Student: The target is a winged helix-turn-helix domain-containing protein from Mycobacteriaceae.

Target sequence: MSPETPIQTAAQKRLAAKAARQRVCERELEREIYDAAVVQGLTQRQISELVASQSQATIQRILRRIADDPTMLDVKPAEIIDQRTAGIITTQQMMERLLGWSYSVGRVVRINGVATDSYIAGDWDSIETAFYRGQLTGDEFQRLADRQPHADTR

Starting minibinder: FSMRERADFYVFLFGERAERAGYMLRRGNYEEAYLFARKALMFIERFLRELERSRELSEEEKRRYRREIEEIRREIEELKREARRLM

Modelled complex:
């Protein structure tokens, strides 16, 4: 183990796993709220009463965000990584899904070759963020990066 | 993917990482920029070792890729130092 890679204690790992599970549950709850409203026809008041921990105004904001961007319903790379961290899926299952994902690489907006203060995000950002936070190993990150050459050789 | 294809992609990726670190600095996200730059440098060093060991590339190709990557590495090192100074 390198001097630059701190050893995580069992307690640190349990905390990270619990936090990841909470994030996963939040995403799953949002999908269930959407299904309740759009497929099952429940009112926002009924949904708020069933959830109990979220106000009707919060339910409305969630539904508006999903209506504005339906991809919020997708299980995206950051959530897939959280699922592994929480112990919900295995490393192999995570890697199969991450390797199969079609990524866009985030970039700084350039005007006449000069970098600006504007950034266009890409979902590869989630992989890089996970790597720098230690949620992915160097080997995992390299395997994912090795699968991207076609997107960037043009 | 061949080593040449991988090297082309990594030169692109490392360049974009330098730009993102610079963006983080301009936005005042100094700690995040520092940590990001540090991890980017670790991965650059890992790839440089792999490039050196490759049997798929000529020595001229290796020197060309090494030169490009080293230039980016120096830029990220400067960004890392600046981020640490401003933290």
């Amino acid at each position: 183990m390198s001097p630059e890679t701190p050893i995580q204690t069992a307690a640190q790992k349990r905390l990270a796993a619990k936090a990841a599970r909470q994030r996963v549950c939040e995403r799953e709850l949002e999908r269930e709220i959407y299904d309740a409203a759009v497929v099952q026809g429940l009112t926002q008041r009924q949904i708020s009463e069933l959830v109990a921990s979220q106000s009707q105004a919060t339910i409305q904001r969630i539904l508006r965000r999903i209506a504005d961007d339906p991809t919020m319903l997708d299980v995206k790379p950051a959530e897939i990584i959280d699922q592994r961290t929480a112990g919900i899926i295995t490393t192999q299952q995570m890697m199969e899904r991450l390797l199969g994902w079609s990524y866009s690489v985030g970039r700084v907006v350039r005007i006449n070759g000069v970098a600006t203060d504007s950034y266009i995000a890409g979902d590869w950002d989630s992989i890089e963020t996970a790597f720098y936070r230690g949620q992915l190993t160097g080997d995992e990150f390299q395997r994912l990066a090795d699968r991207q050459p076609h997107a960037d050789t043009r | 993917f061949s080593m040449r294809e991988r090297a082309d992609f990594y030169v692109f990726l490392f360049g974009e990482r330098a730009e993102r670190a610079g963006y983080m600095l301009r936005r005042g996200n100094y700690e995040e920029a520092y940590l990001f730059a540090r991890k980017a440098l670790m991965f650059i060093e890992r790839f440089l070792r792999e490039l050196e060991r490759s049997r798929e590339l000529s020595e001229e190709e290796k020197r060309r890729y090494r030169r490009e990557i080293e230039e980016i590495r120096r830029e990220i090192e400067e960004l890392k130092r600046e981020a640490r100074r401003l933290m």

How does this design sit on the target?

Tutor: Two helices form most of the interface. On the first, binder Arg6 and Tyr10 meet target Asp146, while binder Arg17 and Arg20 pair with target Glu128. On the second, binder Phe36 and Phe43 rest against target Tyr132 and Phe141, respectively. All structures and binding effects here are model predictions, not experimental findings.

Student: What does the first trial, Arg20Lys, do?

Tutor: It is predicted to strengthen binding. Lysine keeps arginine's salt bridges to target Asp125 and Glu128 and its packing against Tyr119, while binder Arg17 gains a hydrogen bond to the target's Gly106 backbone. The smaller cation may fit this acidic patch more easily. This becomes the working design.

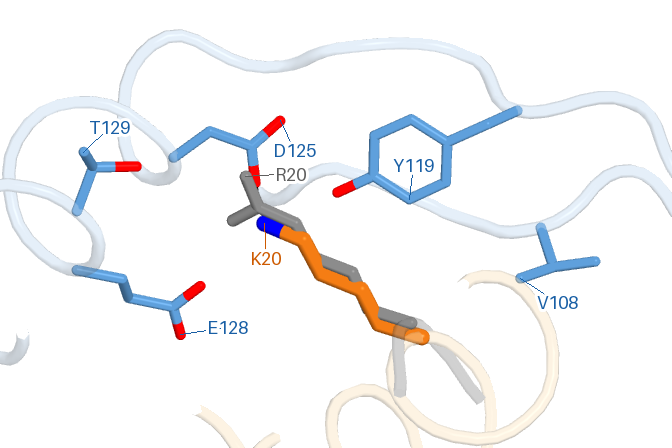
Arg20Lys near target Tyr119, Asp125 and Glu128, with the old side chain gray, the new one orange and target residues blue. These views use one predicted model apiece and draw its polar contacts as dashes; some don't hold up in repeat predictions, and the text doesn't count them.

Student: And Phe9Trp, on the first helix?

Tutor: Predicted binding is about the same. Tryptophan still touches target Gln148 and Pro149, adding contact with Val105 and a hydrogen bond to the Ala145 backbone. These additions bring no evident benefit, so Phe9 stays.

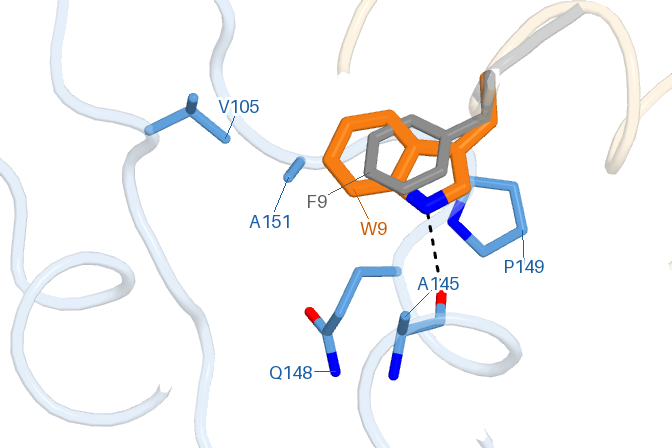
Phe9Trp beside target Val105, Ala145, Gln148 and Pro149.

Student: What if Phe9Trp comes with Phe1Gly, in the opening loop?

Tutor: The predicted effect is again neutral, and neither swap is kept. Glycine gives up Phe1's contacts with target Arg147, Pro149 and His150. Since Phe9Trp alone is also neutral, the Phe1 ring seems dispensable.

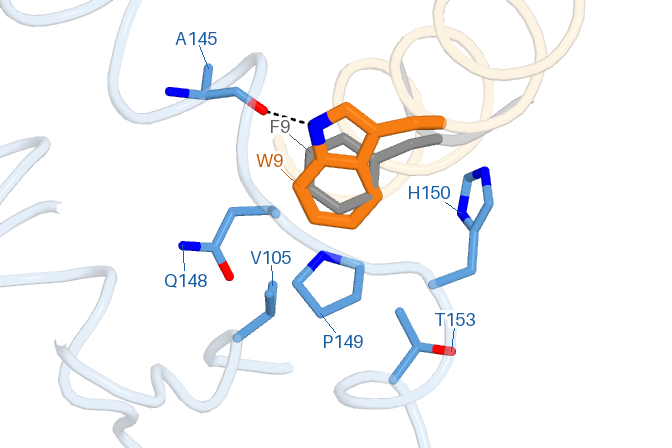
Phe9Trp near target Ala145, Gln148 and His150.

Student: How about Phe1Tyr with Tyr10Asn?

Tutor: That is a poorer predicted binder, so it is set aside. Tyr1 touches only target Arg147. Asn10 still hydrogen-bonds to target Asp146, but loses tyrosine's bond to that residue's backbone and its packing against Ala145. Asparagine may be too short, though the pair doesn't isolate it.

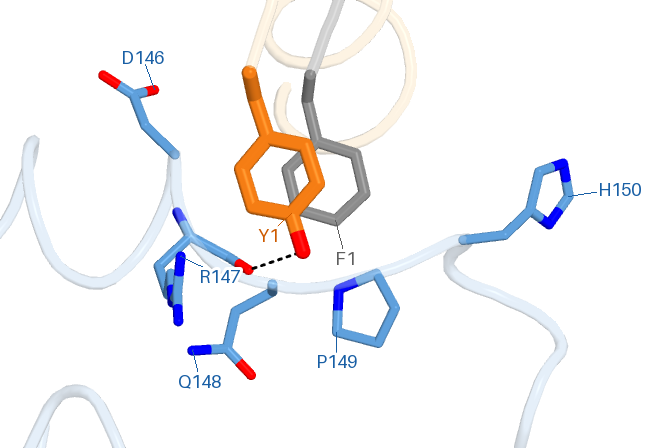
Phe1Tyr beside target Arg147, Pro149 and His150.

Student: On the second helix, what does Phe43Val do?

Tutor: It leaves predicted binding essentially unchanged. Valine keeps contact with target Phe141 and trades Gln142 and Ala145 for Phe131, suggesting this patch accepts different hydrophobic shapes. The working design keeps Phe43.

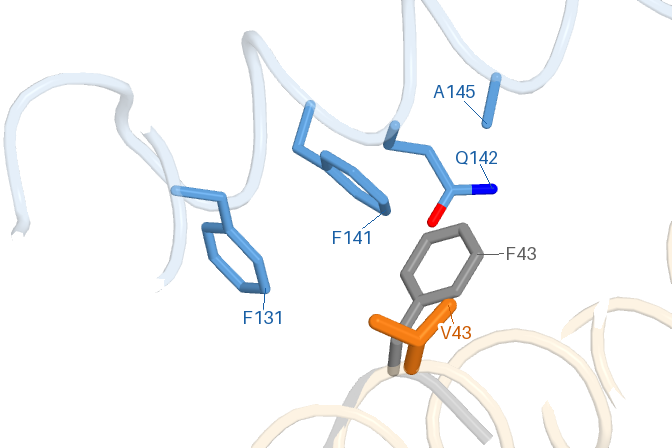
Phe43Val among target Phe131, Phe141, Gln142 and Ala145.

Student: And Glu19Lys with Tyr23Phe, on the first helix?

Tutor: The predicted effect is strongly negative, and both are dropped. Originally, Glu19 pairs with target Arg110, and Tyr23 lies against target Asp117 and Tyr119. The variant has no reliable modelled placement. Lysine might repel Arg110, but losing tyrosine's hydroxyl could also matter.

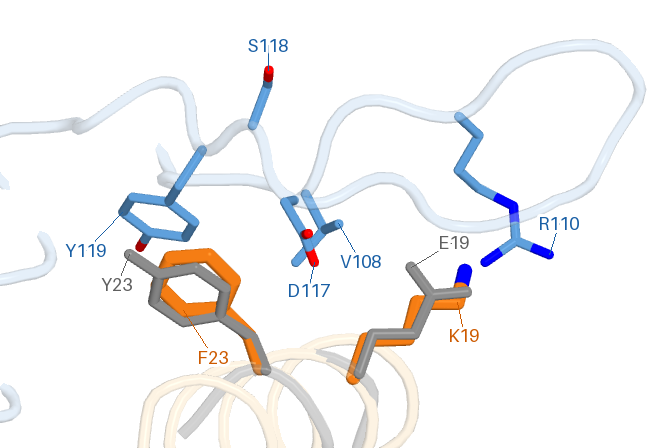
Glu19Lys and Tyr23Phe near target Arg110, Asp117 and Tyr119.

Student: What about Tyr10His alone?

Tutor: It is predicted to weaken binding, so Tyr10 stays. Histidine touches target Ala145 and Asp146 and hydrogen-bonds to Gln142, but tyrosine's bonds to Asp146 disappear. The longer ring and hydroxyl probably suit this spot better.

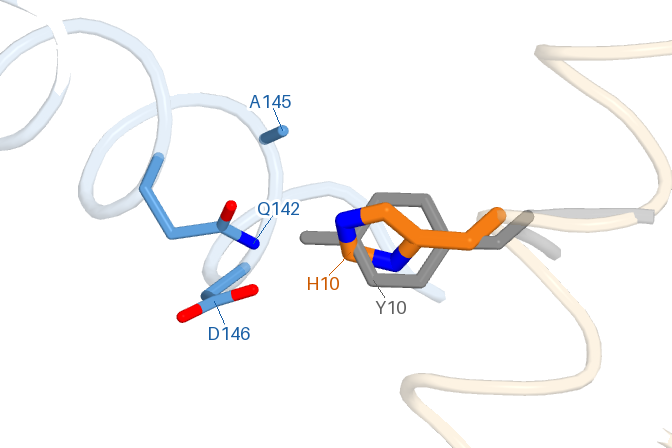
Tyr10His beside target Gln142, Ala145 and Asp146.

Student: How does Phe1Pro with Glu19Met fare?

Tutor: It is a better predicted binder and becomes the working design. Pro1 sheds the ring's contacts and only grazes target Asp146. Met19 exchanges a salt bridge for broader packing across target Val108, Arg110 and Ala115, while binder Glu16 takes over the pairing with Arg110. That rearrangement may help, but neither swap earns separate credit.

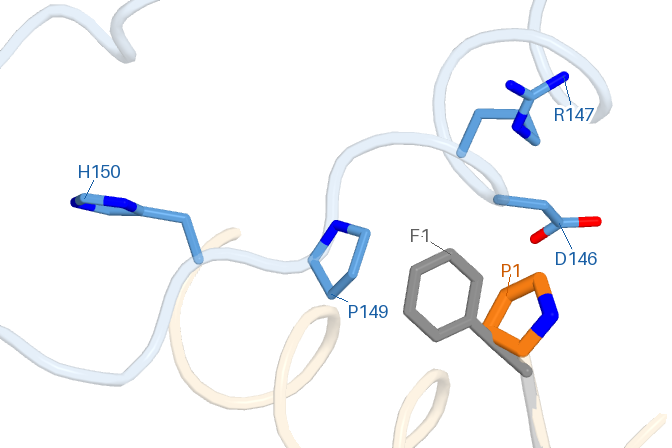
Phe1Pro near target Asp146, Arg147, Pro149 and His150.

Student: What happens with Tyr10Lys?

Tutor: It is predicted to weaken binding sharply and is discarded. No dependable arrangement emerges, so the new contacts are unknown. A flexible cation apparently cannot replace tyrosine's packing against target Ala145 and its hydrogen bonds, even beside acidic Asp146.

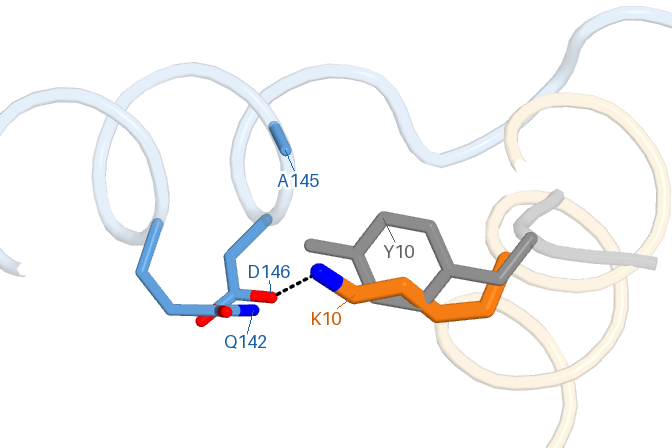
Tyr10Lys with target Gln142, Ala145 and Asp146.

Student: And Met19Asp together with Phe43Met?

Tutor: The predicted effect is positive, and both join the working design. Asp19 restores the salt bridge to target Arg110 and still touches Val108. Met43 keeps target Phe141 and Gln142 while exchanging Ala145 for Phe131. Charge pairing, a flexible fit between aromatic rings, or both could be responsible.

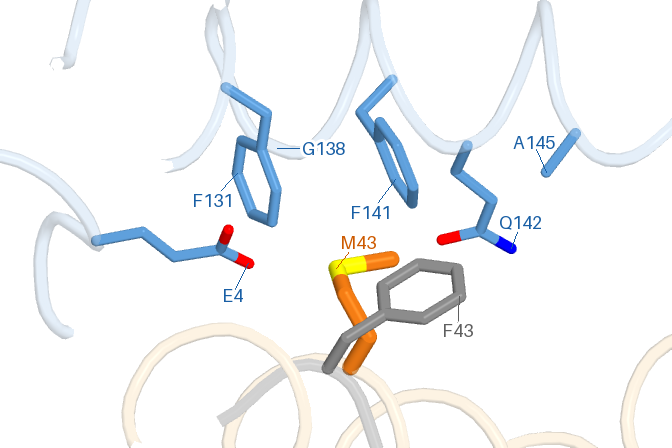
Phe43Met among target Phe131, Phe141 and Gln142.

Student: What does Phe36Tyr do on the second helix?

Tutor: Predicted binding hardly moves. Tyrosine adds a hydrogen bond to target Glu128 but loses contact with Tyr132, perhaps an even exchange. Phe36 remains.

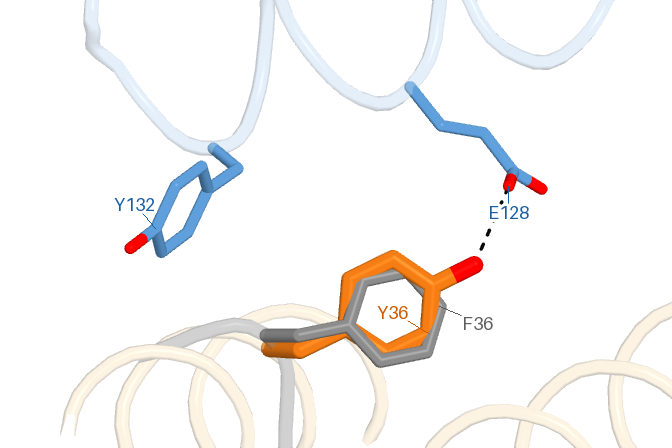
Phe36Tyr beside target Glu128 and Tyr132.

Student: And Lys20Glu?

Tutor: That is a far poorer predicted binder, with no trustworthy placement on the target. Lysine pairs with target Asp125 and Glu128, as arginine does, whereas glutamate would probably repel both. Lys20 stays.

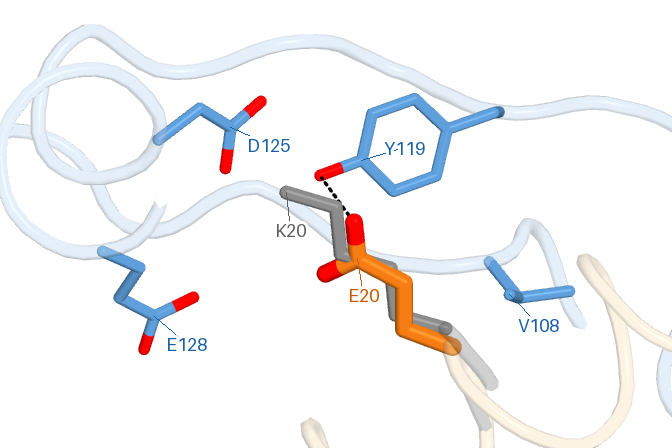
Lys20Glu near target Tyr119, Asp125 and Glu128.

Student: What about Arg46Asn, on the second helix?

Tutor: The predicted effect is negative, so Arg46 is retained. Arginine forms salt bridges with target Glu4 and Asp139 and a hydrogen bond with Gln142. Asparagine merely brushes Gln142, presumably lacking the necessary reach and charge.

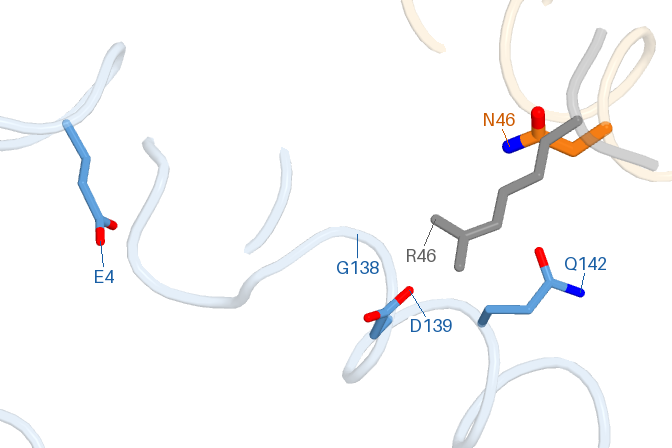
Arg46Asn near target Glu4, Asp139 and Gln142.

Student: How do Glu16Ser and Lys39Leu, one on each helix, fare together?

Tutor: They are predicted to weaken binding greatly, and neither is kept. Ser16 loses glutamate's contact with target Arg107. Leu39 keeps target Phe131 but leaves Glu4 and Tyr132 for Glu128 and Phe141. The binder shifts, and its Arg6 loses the salt bridge to target Asp146. Either swap could drive that movement.

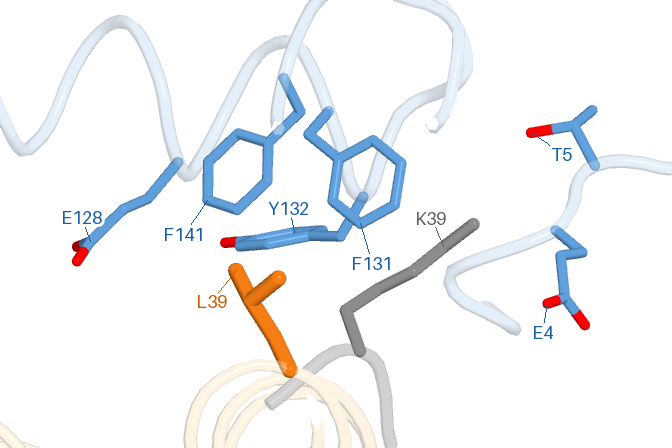
Lys39Leu among target Glu128, Phe131, Tyr132 and Phe141.

Student: What does Arg17Trp do on the first helix?

Tutor: It gives a better predicted binder, the new working design. Tryptophan replaces the salt bridge to target Glu128 with a hydrogen bond and adds packing against Phe141, which binder Leu13 now touches too. Its ring, with a hydrogen-bonding NH, seems to suit a site that is both acidic and aromatic.

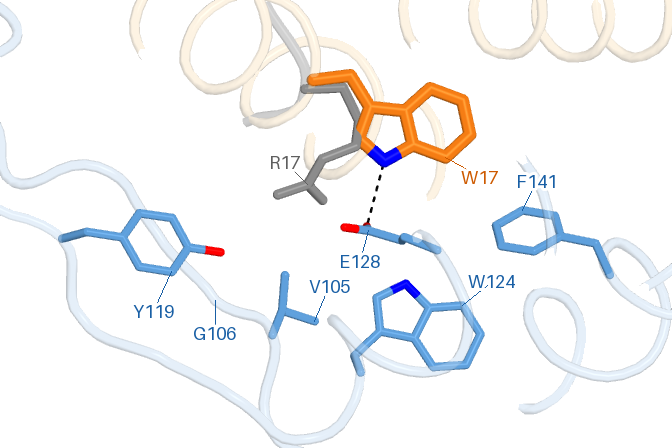
Arg17Trp near target Trp124, Glu128 and Phe141.

Student: And Lys39Ala?

Tutor: Predicted binding holds level, so Lys39 stays. Alanine still touches target Phe131 and Tyr132, suggesting the charge is unnecessary here. The earlier paired setback may therefore reflect leucine's shape or the loss of Glu16.

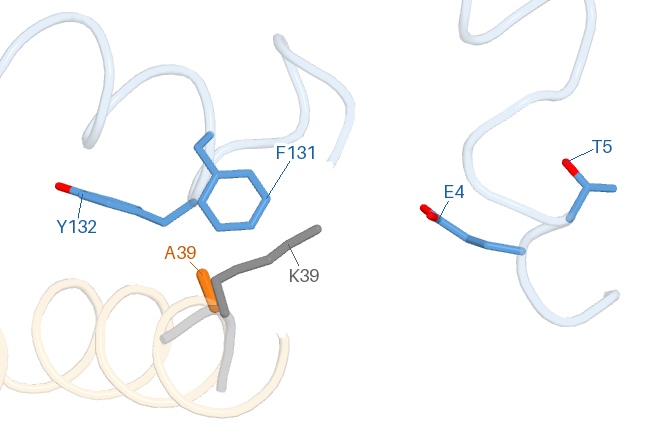
Lys39Ala beside target Phe131 and Tyr132.

Student: Which design is best overall?

Tutor: The one carrying Phe1Pro, Arg17Trp, Glu19Asp, Arg20Lys and Phe43Met. It is a far better predicted binder than the start, with a confidently modelled interface.

Final sequence: PSMRERADFYVFLFGEWADKAGYMLRRGNYEEAYLFARKALMMIERFLRELERSRELSEEEKRRYRREIEEIRREIEELKREARRLM

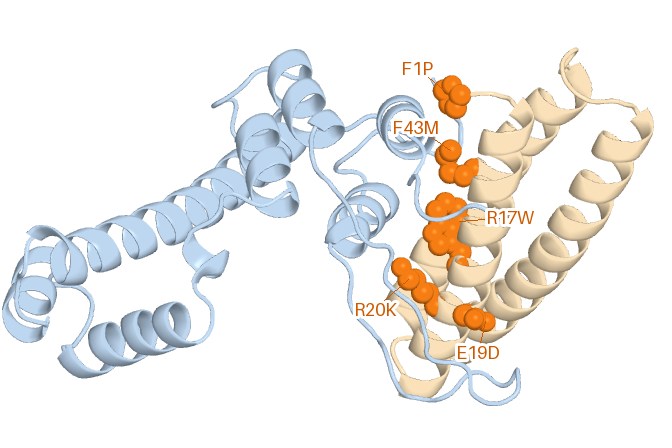
The final complex, with the target pale blue, the binder pale orange and side chains that differ from the start as orange spheres.

Student: So what does this target want from a binder?

Tutor: The predictions favor matching charge locally: binder Lys20 against target Asp125 and Glu128, and the long binder Arg46 against target Asp139. They also favor large aromatics that can hydrogen-bond: Tyr10 at target Ala145 and Asp146, and Trp17 at target Glu128 and Phe141.

Other binder positions look more forgiving. Position 43 accepts several hydrophobic side chains against target Phe141, position 19 takes an acid or methionine beside target Arg110, and position 1 needs no aromatic ring.

The predictions argue against an acid at 20, asparagine at 46, and histidine or lysine at 10. Tyr10Asn, Glu19Lys, Glu16Ser and their partner swaps also deserve caution, though that evidence comes only from pairs.